# Shaping a minibinder against a bacterial phosphoenolpyruvate–glycerone phosphotransferase

The target was a bacterial phosphoenolpyruvate–glycerone phosphotransferase, or possibly one domain of it. Its site was a mostly helical surface, with methionines, alanines and a phenylalanine lying among polar and largely basic residues.

Target sequence: MEISGLLKAMSKIADVIKENRDYLVELDARSGDGDLGISMDAGFTAVVKYLEGSEEKDLGKALMRCSAAFNEAAPSTMGTIVSFGLMGMAKSLRGKTSADMADVAAAMDAGVALIMEKAKSKPGEKTILDALHPAVEALKASDPKDKAKALENAFKAAEAGMESTKAMRSVHGRAAYYGEKSIGSVDGGAVVGKLIFQALAG

Starting minibinder, 77 residues: SFRERVERLFERLRRAGGRNFGDPKVQAAYLALRLAKEWAEEIEGDPDYYEEFSKRFDELLEEAEEVLEELRRRRRR

Predicted starting complex, target first:
Amino acid sequence: MEISGLLKAMSKIADVIKENRDYLVELDARSGDGDLGISMDAGFTAVVKYLEGSEEKDLGKALMRCSAAFNEAAPSTMGTIVSFGLMGMAKSLRGKTSADMADVAAAMDAGVALIMEKAKSKPGEKTILDALHPAVEALKASDPKDKAKALENAFKAAEAGMESTKAMRSVHGRAAYYGEKSIGSVDGGAVVGKLIFQALAG
Amino acid sequence: SFRERVERLFERLRRAGGRNFGDPKVQAAYLALRLAKEWAEEIEGDPDYYEEFSKRFDELLEEAEEVLEELRRRRRR
């Protein structure tokens, strides 16, 4: 994967997020501010726009600017979390003009690790990590030479992780702070995480 | 330095938040400052980022200041 492959991947993610924008808005309106779909659409659209106009060939430098573009367009809490994910990937890929699937898995693992560190969160707390963490673990456990199967494994793990949030109680954000009931509904951030891997598998 | 500006705002936010530390707005401000700290480290380590990131860095600090003002207004009531 080179810069053109990064642009292609981000374009696929942006398209899937845009298709699901209204659904994400509806999910967030139940337990949040109602801006999840708007923020994610804006953030990924800004990333694609940056990459389309960029001459940068260093994947790490490009992803660091993607992190900045995402946060500028989506300064929400979830937008900042995604920006940390992109920054973690950027640090992992700095100095590389190309990345194989093993490099991509390592970068995504670094992205998840940075989110966990900076957002003070871990799997099981009803967040985007409940989709991203199992997806990245599945990606790392897959044969990197079979990209289509590796991405399908990651997507299935993300989907299962997303579904598992229905049984979780929120630890962060509005529902947790105000003591609101959250068990029984899927986490909107986990839906975003699943959609990311859905796009990459498709 | 950029790092010193971020650390100063961390301390102000911690003092202003108090028992409101779990408040979603306070948590969002902490996340924004952590992001600004990481960008400050990238600017200091790679001057190619300086022009582009320093503007966004200042915007993140302004966003954190807005949260501090909101918390101060709530405390005066």

All structures and shifts in binding here came from a computer model's assessment of predicted interfaces, and none was measured.

The binder's second helix ran from target R174 and Y177, past F84 and M87, toward R94. Its third helix lay along the target helix bearing K61, M64, R65, A68, N71 and E72. Each mutant was made from the template, meaning the best design up to that point, and compared with it.

## The polar rim

The first mutant combined P to T at position 24 with E to R at position 59. Binder P24 had rested against target R174 and Y177, while binder E59 sat near the like-charged target E72. The pair was predicted to destabilize the complex. No reliable pose emerged, so contacts could not explain why, although proline often suits the start of a helix.

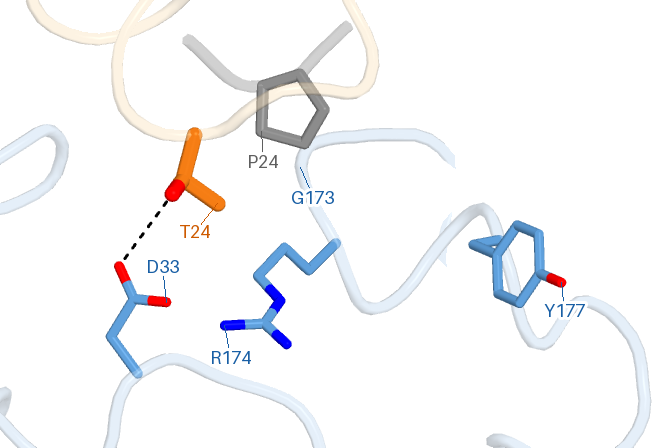
P to T at position 24 near target R174 and Y177, with the old side chain gray, the new one orange and target residues blue. Throughout, dashed lines are the polar contacts of just the one model drawn; the text follows the consensus of the predictions, so the two can differ.

N to Q at position 20 lengthened a loop residue that had no consistent contact with the target. Predicted binding was essentially unchanged, and the template was kept. Glutamine found no lasting partner either, which probably explained the indifference.

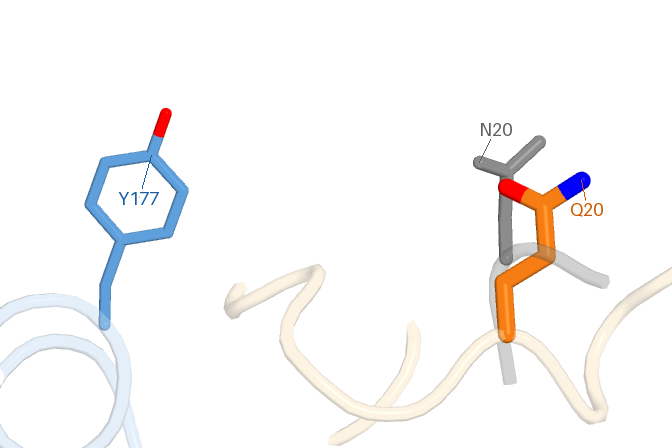
N to Q at position 20, shown with target Y177.

## The central aromatics and the flanking loops

W to Q at position 39 came with Y to V at position 49. The tryptophan had covered target A68, N71 and M87, and the tyrosine target M64 and R65. This mutant was computed to be strongly unfavorable. It could not be placed with confidence; removing both rings plausibly cost much buried surface, but their shares could not be separated.

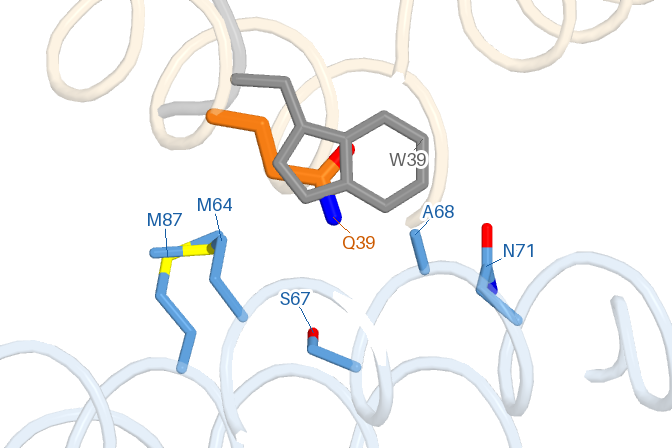
W to Q at position 39 among target A68, N71 and M87.

D to Y at position 46 replaced a loop aspartate that formed a salt bridge with target R94. The substitution was predicted to diminish binding sharply. There was no trustworthy pose to inspect, so loss of that charge pair remained only a likely cause.

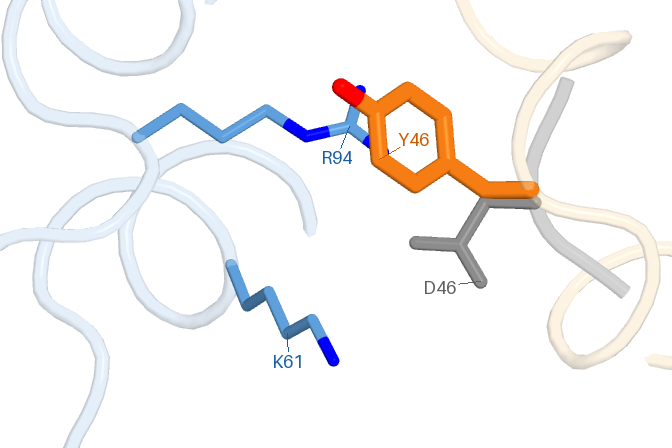
D to Y at position 46, laid onto the earlier pose beside target K61 and R94.

W to Y at position 39 put a smaller ring where the indole had met target A68, N71 and M87. It was computed to be about neutral and was not adopted. Tyrosine kept the A68 and M87 contacts and hydrogen-bonded to target S67, while binder R34 left target F84. The new bond may have offset the lost packing.

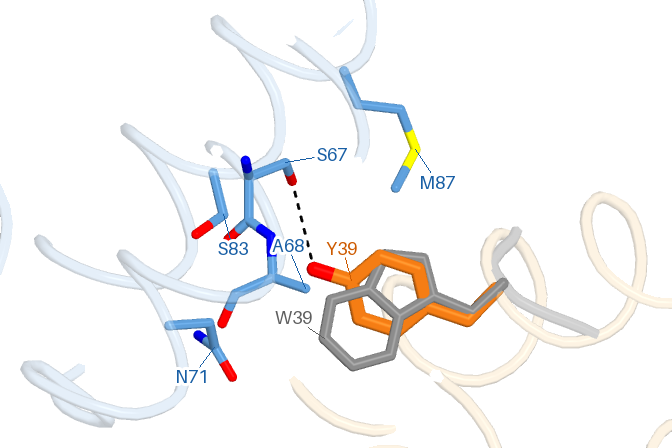
W to Y at position 39 with target S67, A68 and M87.

Another mutant joined N to R at position 20 with D to A at position 23. Binder N20 had no regular partner, whereas binder D23 leaned on target Y177. Together they were predicted to diminish binding. The arginine stayed free, the alanine only grazed Y177, and binder R34 lost target F84. Alanine may have been too short, though its effect was not isolated.

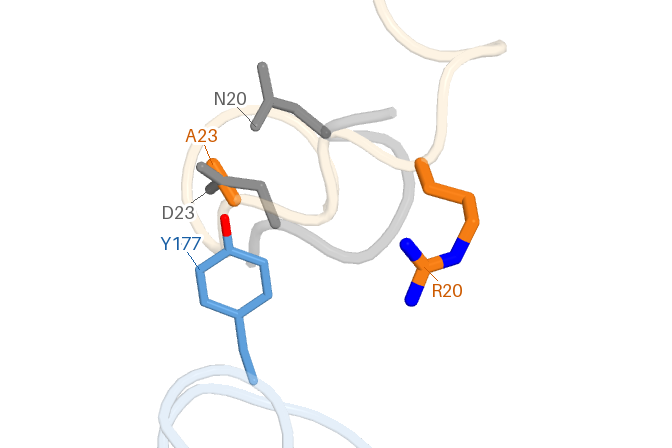
D to A at position 23 and N to R at position 20, near target Y177.

D to E at position 23 was paired with L to I at position 68. The aspartate had touched target Y177, and the leucine made no persistent target contact. The pair was predicted to stabilize the complex, and both substitutions entered the template. Glutamate still lay against Y177 and isoleucine stayed outside the interface, while binder L31 gained target T77 and binder R34 lost target F84. A subtle reseating of the second helix may have helped, arising from either substitution.

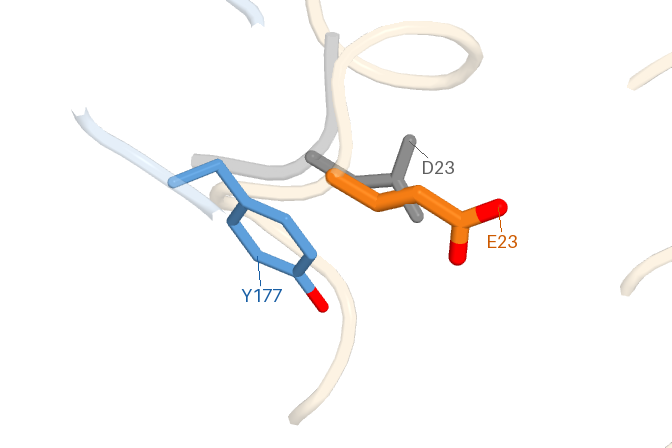
D to E at position 23 beside target Y177.

G to V at position 22 added a branched side chain where glycine had only brushed target Y177. The change was computed to be highly unfavorable. Valine made no stable contact, binder P24 lost Y177, and binder L31 lost packing against target F84. The loop probably needed a backbone shape that glycine allows and valine resists.

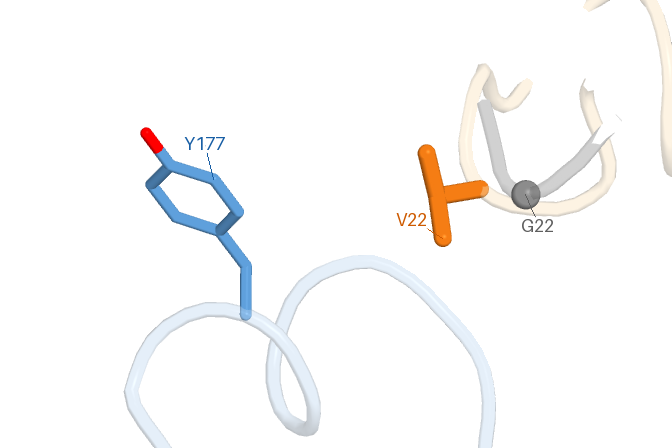
G to V at position 22, shown with target Y177.

## The binder's charged side chains

E to K at position 42 accompanied R to K at position 56. The glutamate had touched target M64 and paired with target R94; the arginine had hydrogen-bonded to target N71 and lain against E72. This combination was predicted to destabilize the complex severely. The binder adopted a different pose, with its K42 unengaged and its K56 against target K120, bonding to that residue's backbone. Placing a positive charge near R94 may have helped dislodge it.

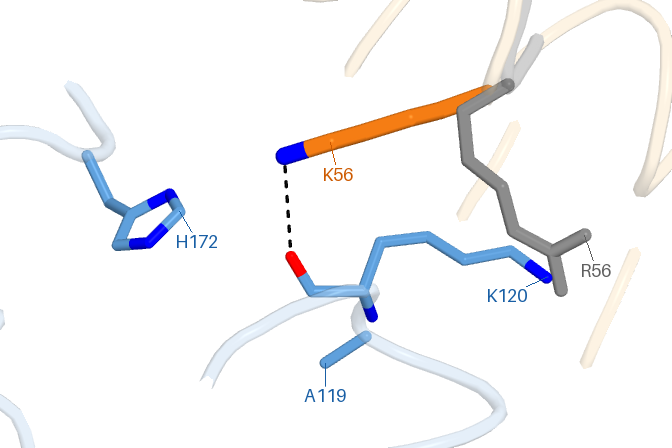
R to K at position 56 near target A119, K120 and H172, with the old binder laid onto the new pose.

E to R at position 23 and D to I at position 48 replaced acids that had, respectively, contacted target Y177 and formed a salt bridge with target K61. The mutant was predicted to diminish binding greatly. Neither new residue held on to the target, and binder P24 traded target Y177 for R174. Making the binder more positive likely suited this basic surface poorly.

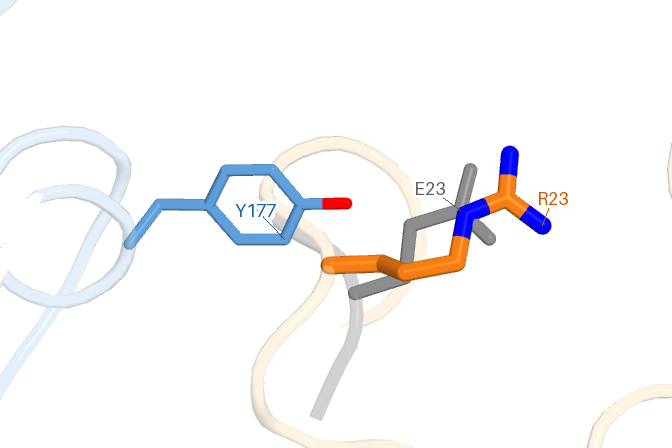
E to R at position 23, shown with target Y177.

D to Q at position 46 was combined with Y to F at position 49. In the template, the aspartate paired with target R94 and the tyrosine rested on target M64. The result was computed to be unfavorable. Glutamine merely skimmed target K61, and phenylalanine lay against K61 and R65 instead of M64. A missing negative charge would fit both mutants at position 46, although the altered ring contacts could also have mattered.

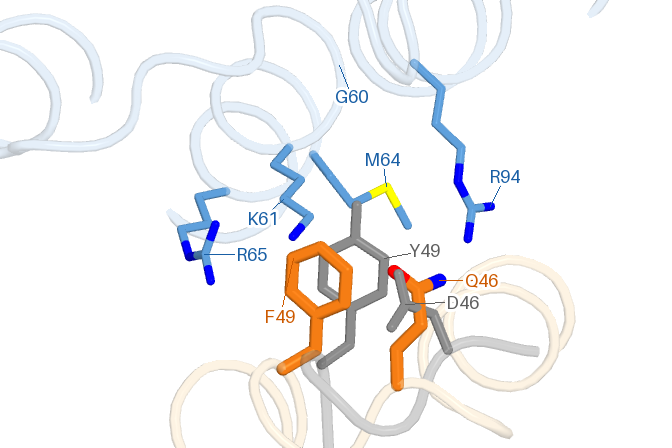
Y to F at position 49 and D to Q at position 46, with target K61, M64, R65 and R94.

## The helical face around target A68 and M87

W to Y at position 39 was then made in the template carrying E23 and I68, where tryptophan touched target A68 and M87. Here it was predicted to boost binding, and it was carried forward. Tyrosine retained both contacts and hydrogen-bonded to the target's S67 side chain and the backbone of S67 and A68, while binder L31 lost target T77. Those backbone bonds had been absent in the earlier, neutral attempt, suggesting that this background positioned the hydroxyl better.

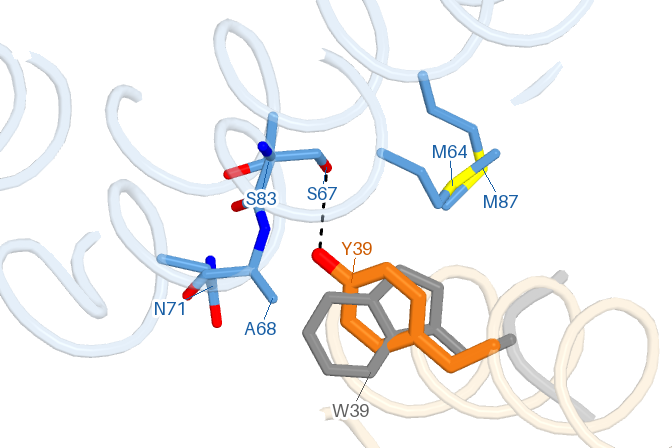
W to Y at position 39 among target M64, S67, A68 and M87.

R to Y at position 56 exchanged an arginine that hydrogen-bonded to target N71 and lay across N71 and E72. The substitution was predicted to destabilize the complex. Yet tyrosine preserved those interactions and added target A68, while binder Y39 gained target M64. The contacts did not explain the loss; perhaps a positive charge beside the acidic E72 was useful.

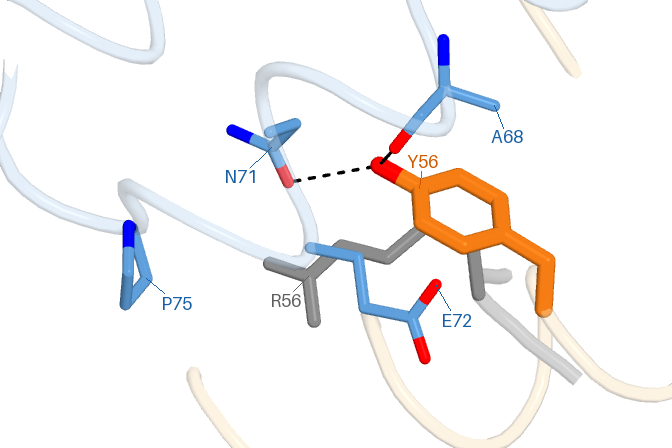
R to Y at position 56 with target A68, N71 and E72.

E to H at position 38 altered a residue that lay against target M87 and K118 and formed salt bridges with K91 and K118. It was computed to be very unfavorable. Histidine kept the packing but offered the lysines only hydrogen bonds. Binder R34 gained target F84, but binder Y39 lost its bonds to target S67, and binder D48 its bridge to target K61. The rigid, polar ring may have unsettled the surrounding fit.

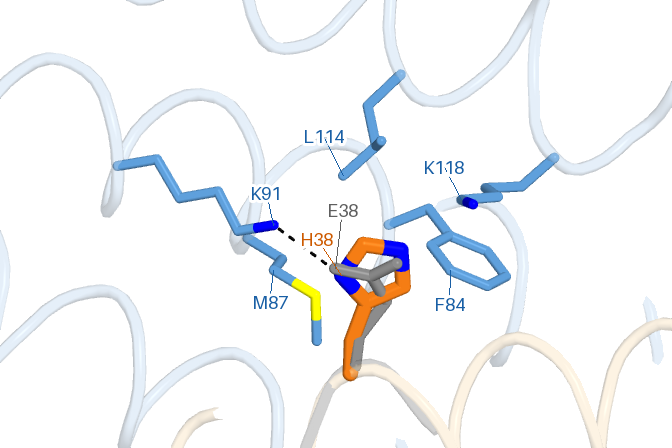
E to H at position 38 with target M87, K91 and K118.

F to Q at position 53 removed a ring seated on target M64, R65 and A68. This was predicted to diminish binding. Glutamine scarcely reached A68, binder D48 and Y49 lost interactions with target K61, and binder E52 no longer packed against R65. The phenylalanine probably braced this stretch of the third helix against the target.

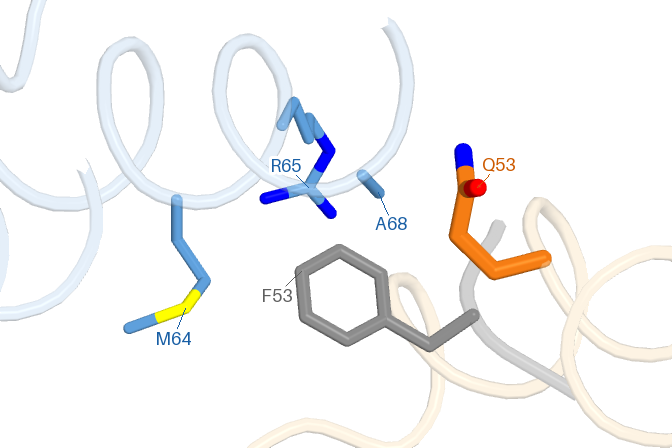
F to Q at position 53 facing target M64, R65 and A68.

## Along the second helix and across to the third

R to Y at position 34 came with R to A at position 56. Binder R34 had bonded to the backbone of target K118 and lain along K118 and the like-charged K120, while binder R56 engaged target N71 and E72. The pair was predicted to destabilize the complex greatly. No dependable pose was found, though losing hydrogen bonds from both helices offered a plausible reason.

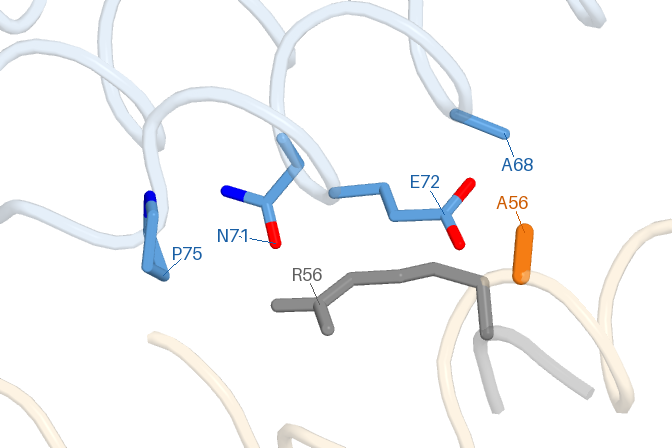
R to A at position 56, laid onto the earlier pose near target N71 and E72.

P to V at position 24 was joined by L to R at position 60. Proline had sat against target R174 and Y177, and leucine had hardly met target N71. The mutant was computed to be strongly unfavorable. Valine touched target G173 instead, while arginine hydrogen-bonded to N71 and reached target P75. Binder Y39 and E42 gained packing, but binder R56 lost its N71 bond, and binder D48 and E52 also lost interactions. Either removal of the proline or competition for N71 could have been responsible.

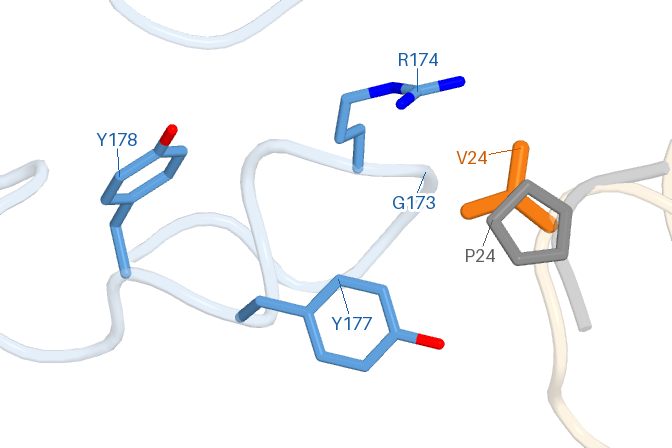
P to V at position 24 with target G173, R174 and Y177.

F to R at position 2 was made together with E to L at position 38. The phenylalanine had no sustained target contact; the glutamate had touched target M87 and paired with K91 and K118. This mutant was predicted to boost binding and became the template. Arginine remained off the interface, while leucine gave up the salt bridges and nestled against target F84, M87 and K118. Nonpolar packing may have repaid the lost charge as histidine could not, although neither substitution was tested alone.

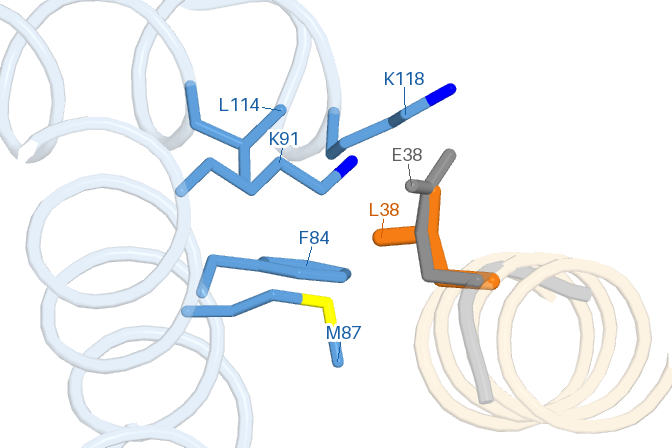
E to L at position 38 among target F84, M87 and K118.

## The interface as a whole

That mutant was the best design overall, predicted to bind far better than the start. It carried F to R at position 2, D to E at position 23, E to L at position 38, W to Y at position 39 and L to I at position 68.

Final sequence: SRRERVERLFERLRRAGGRNFGEPKVQAAYLALRLAKLYAEEIEGDPDYYEEFSKRFDELLEEAEEVIEELRRRRRR

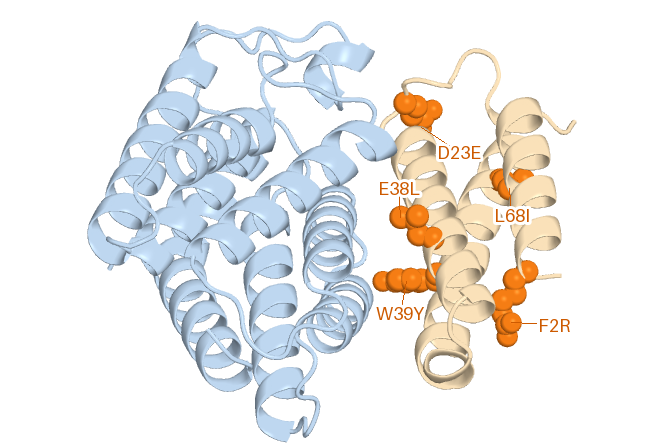
The final complex, with the target pale blue, the binder pale orange and side chains that differ from the start as orange spheres.

The predictions favored a nonpolar center, with binder L35, L38 and F53 spread over target F84, M87, M64 and A68, flanked by binder L31 and Y49, although L31 and L35 were never varied. At position 39, in the later background, they preferred a tyrosine that both packed and hydrogen-bonded near target S67.

Around that center, they favored binder G22, E23 and P24 near target Y177, and arginines at positions 34 and 56 bonding to target K118 and N71, with much of this evidence coming from paired substitutions. Acids at positions 42, 46 and 48 seemed worth keeping, even though their salt bridges were absent from the final model. The changes to avoid, by these predictions, were stripping out the central rings, replacing the glycine or proline leading into the second helix, putting histidine at position 38, and turning the rim's acids into bases against an already basic site.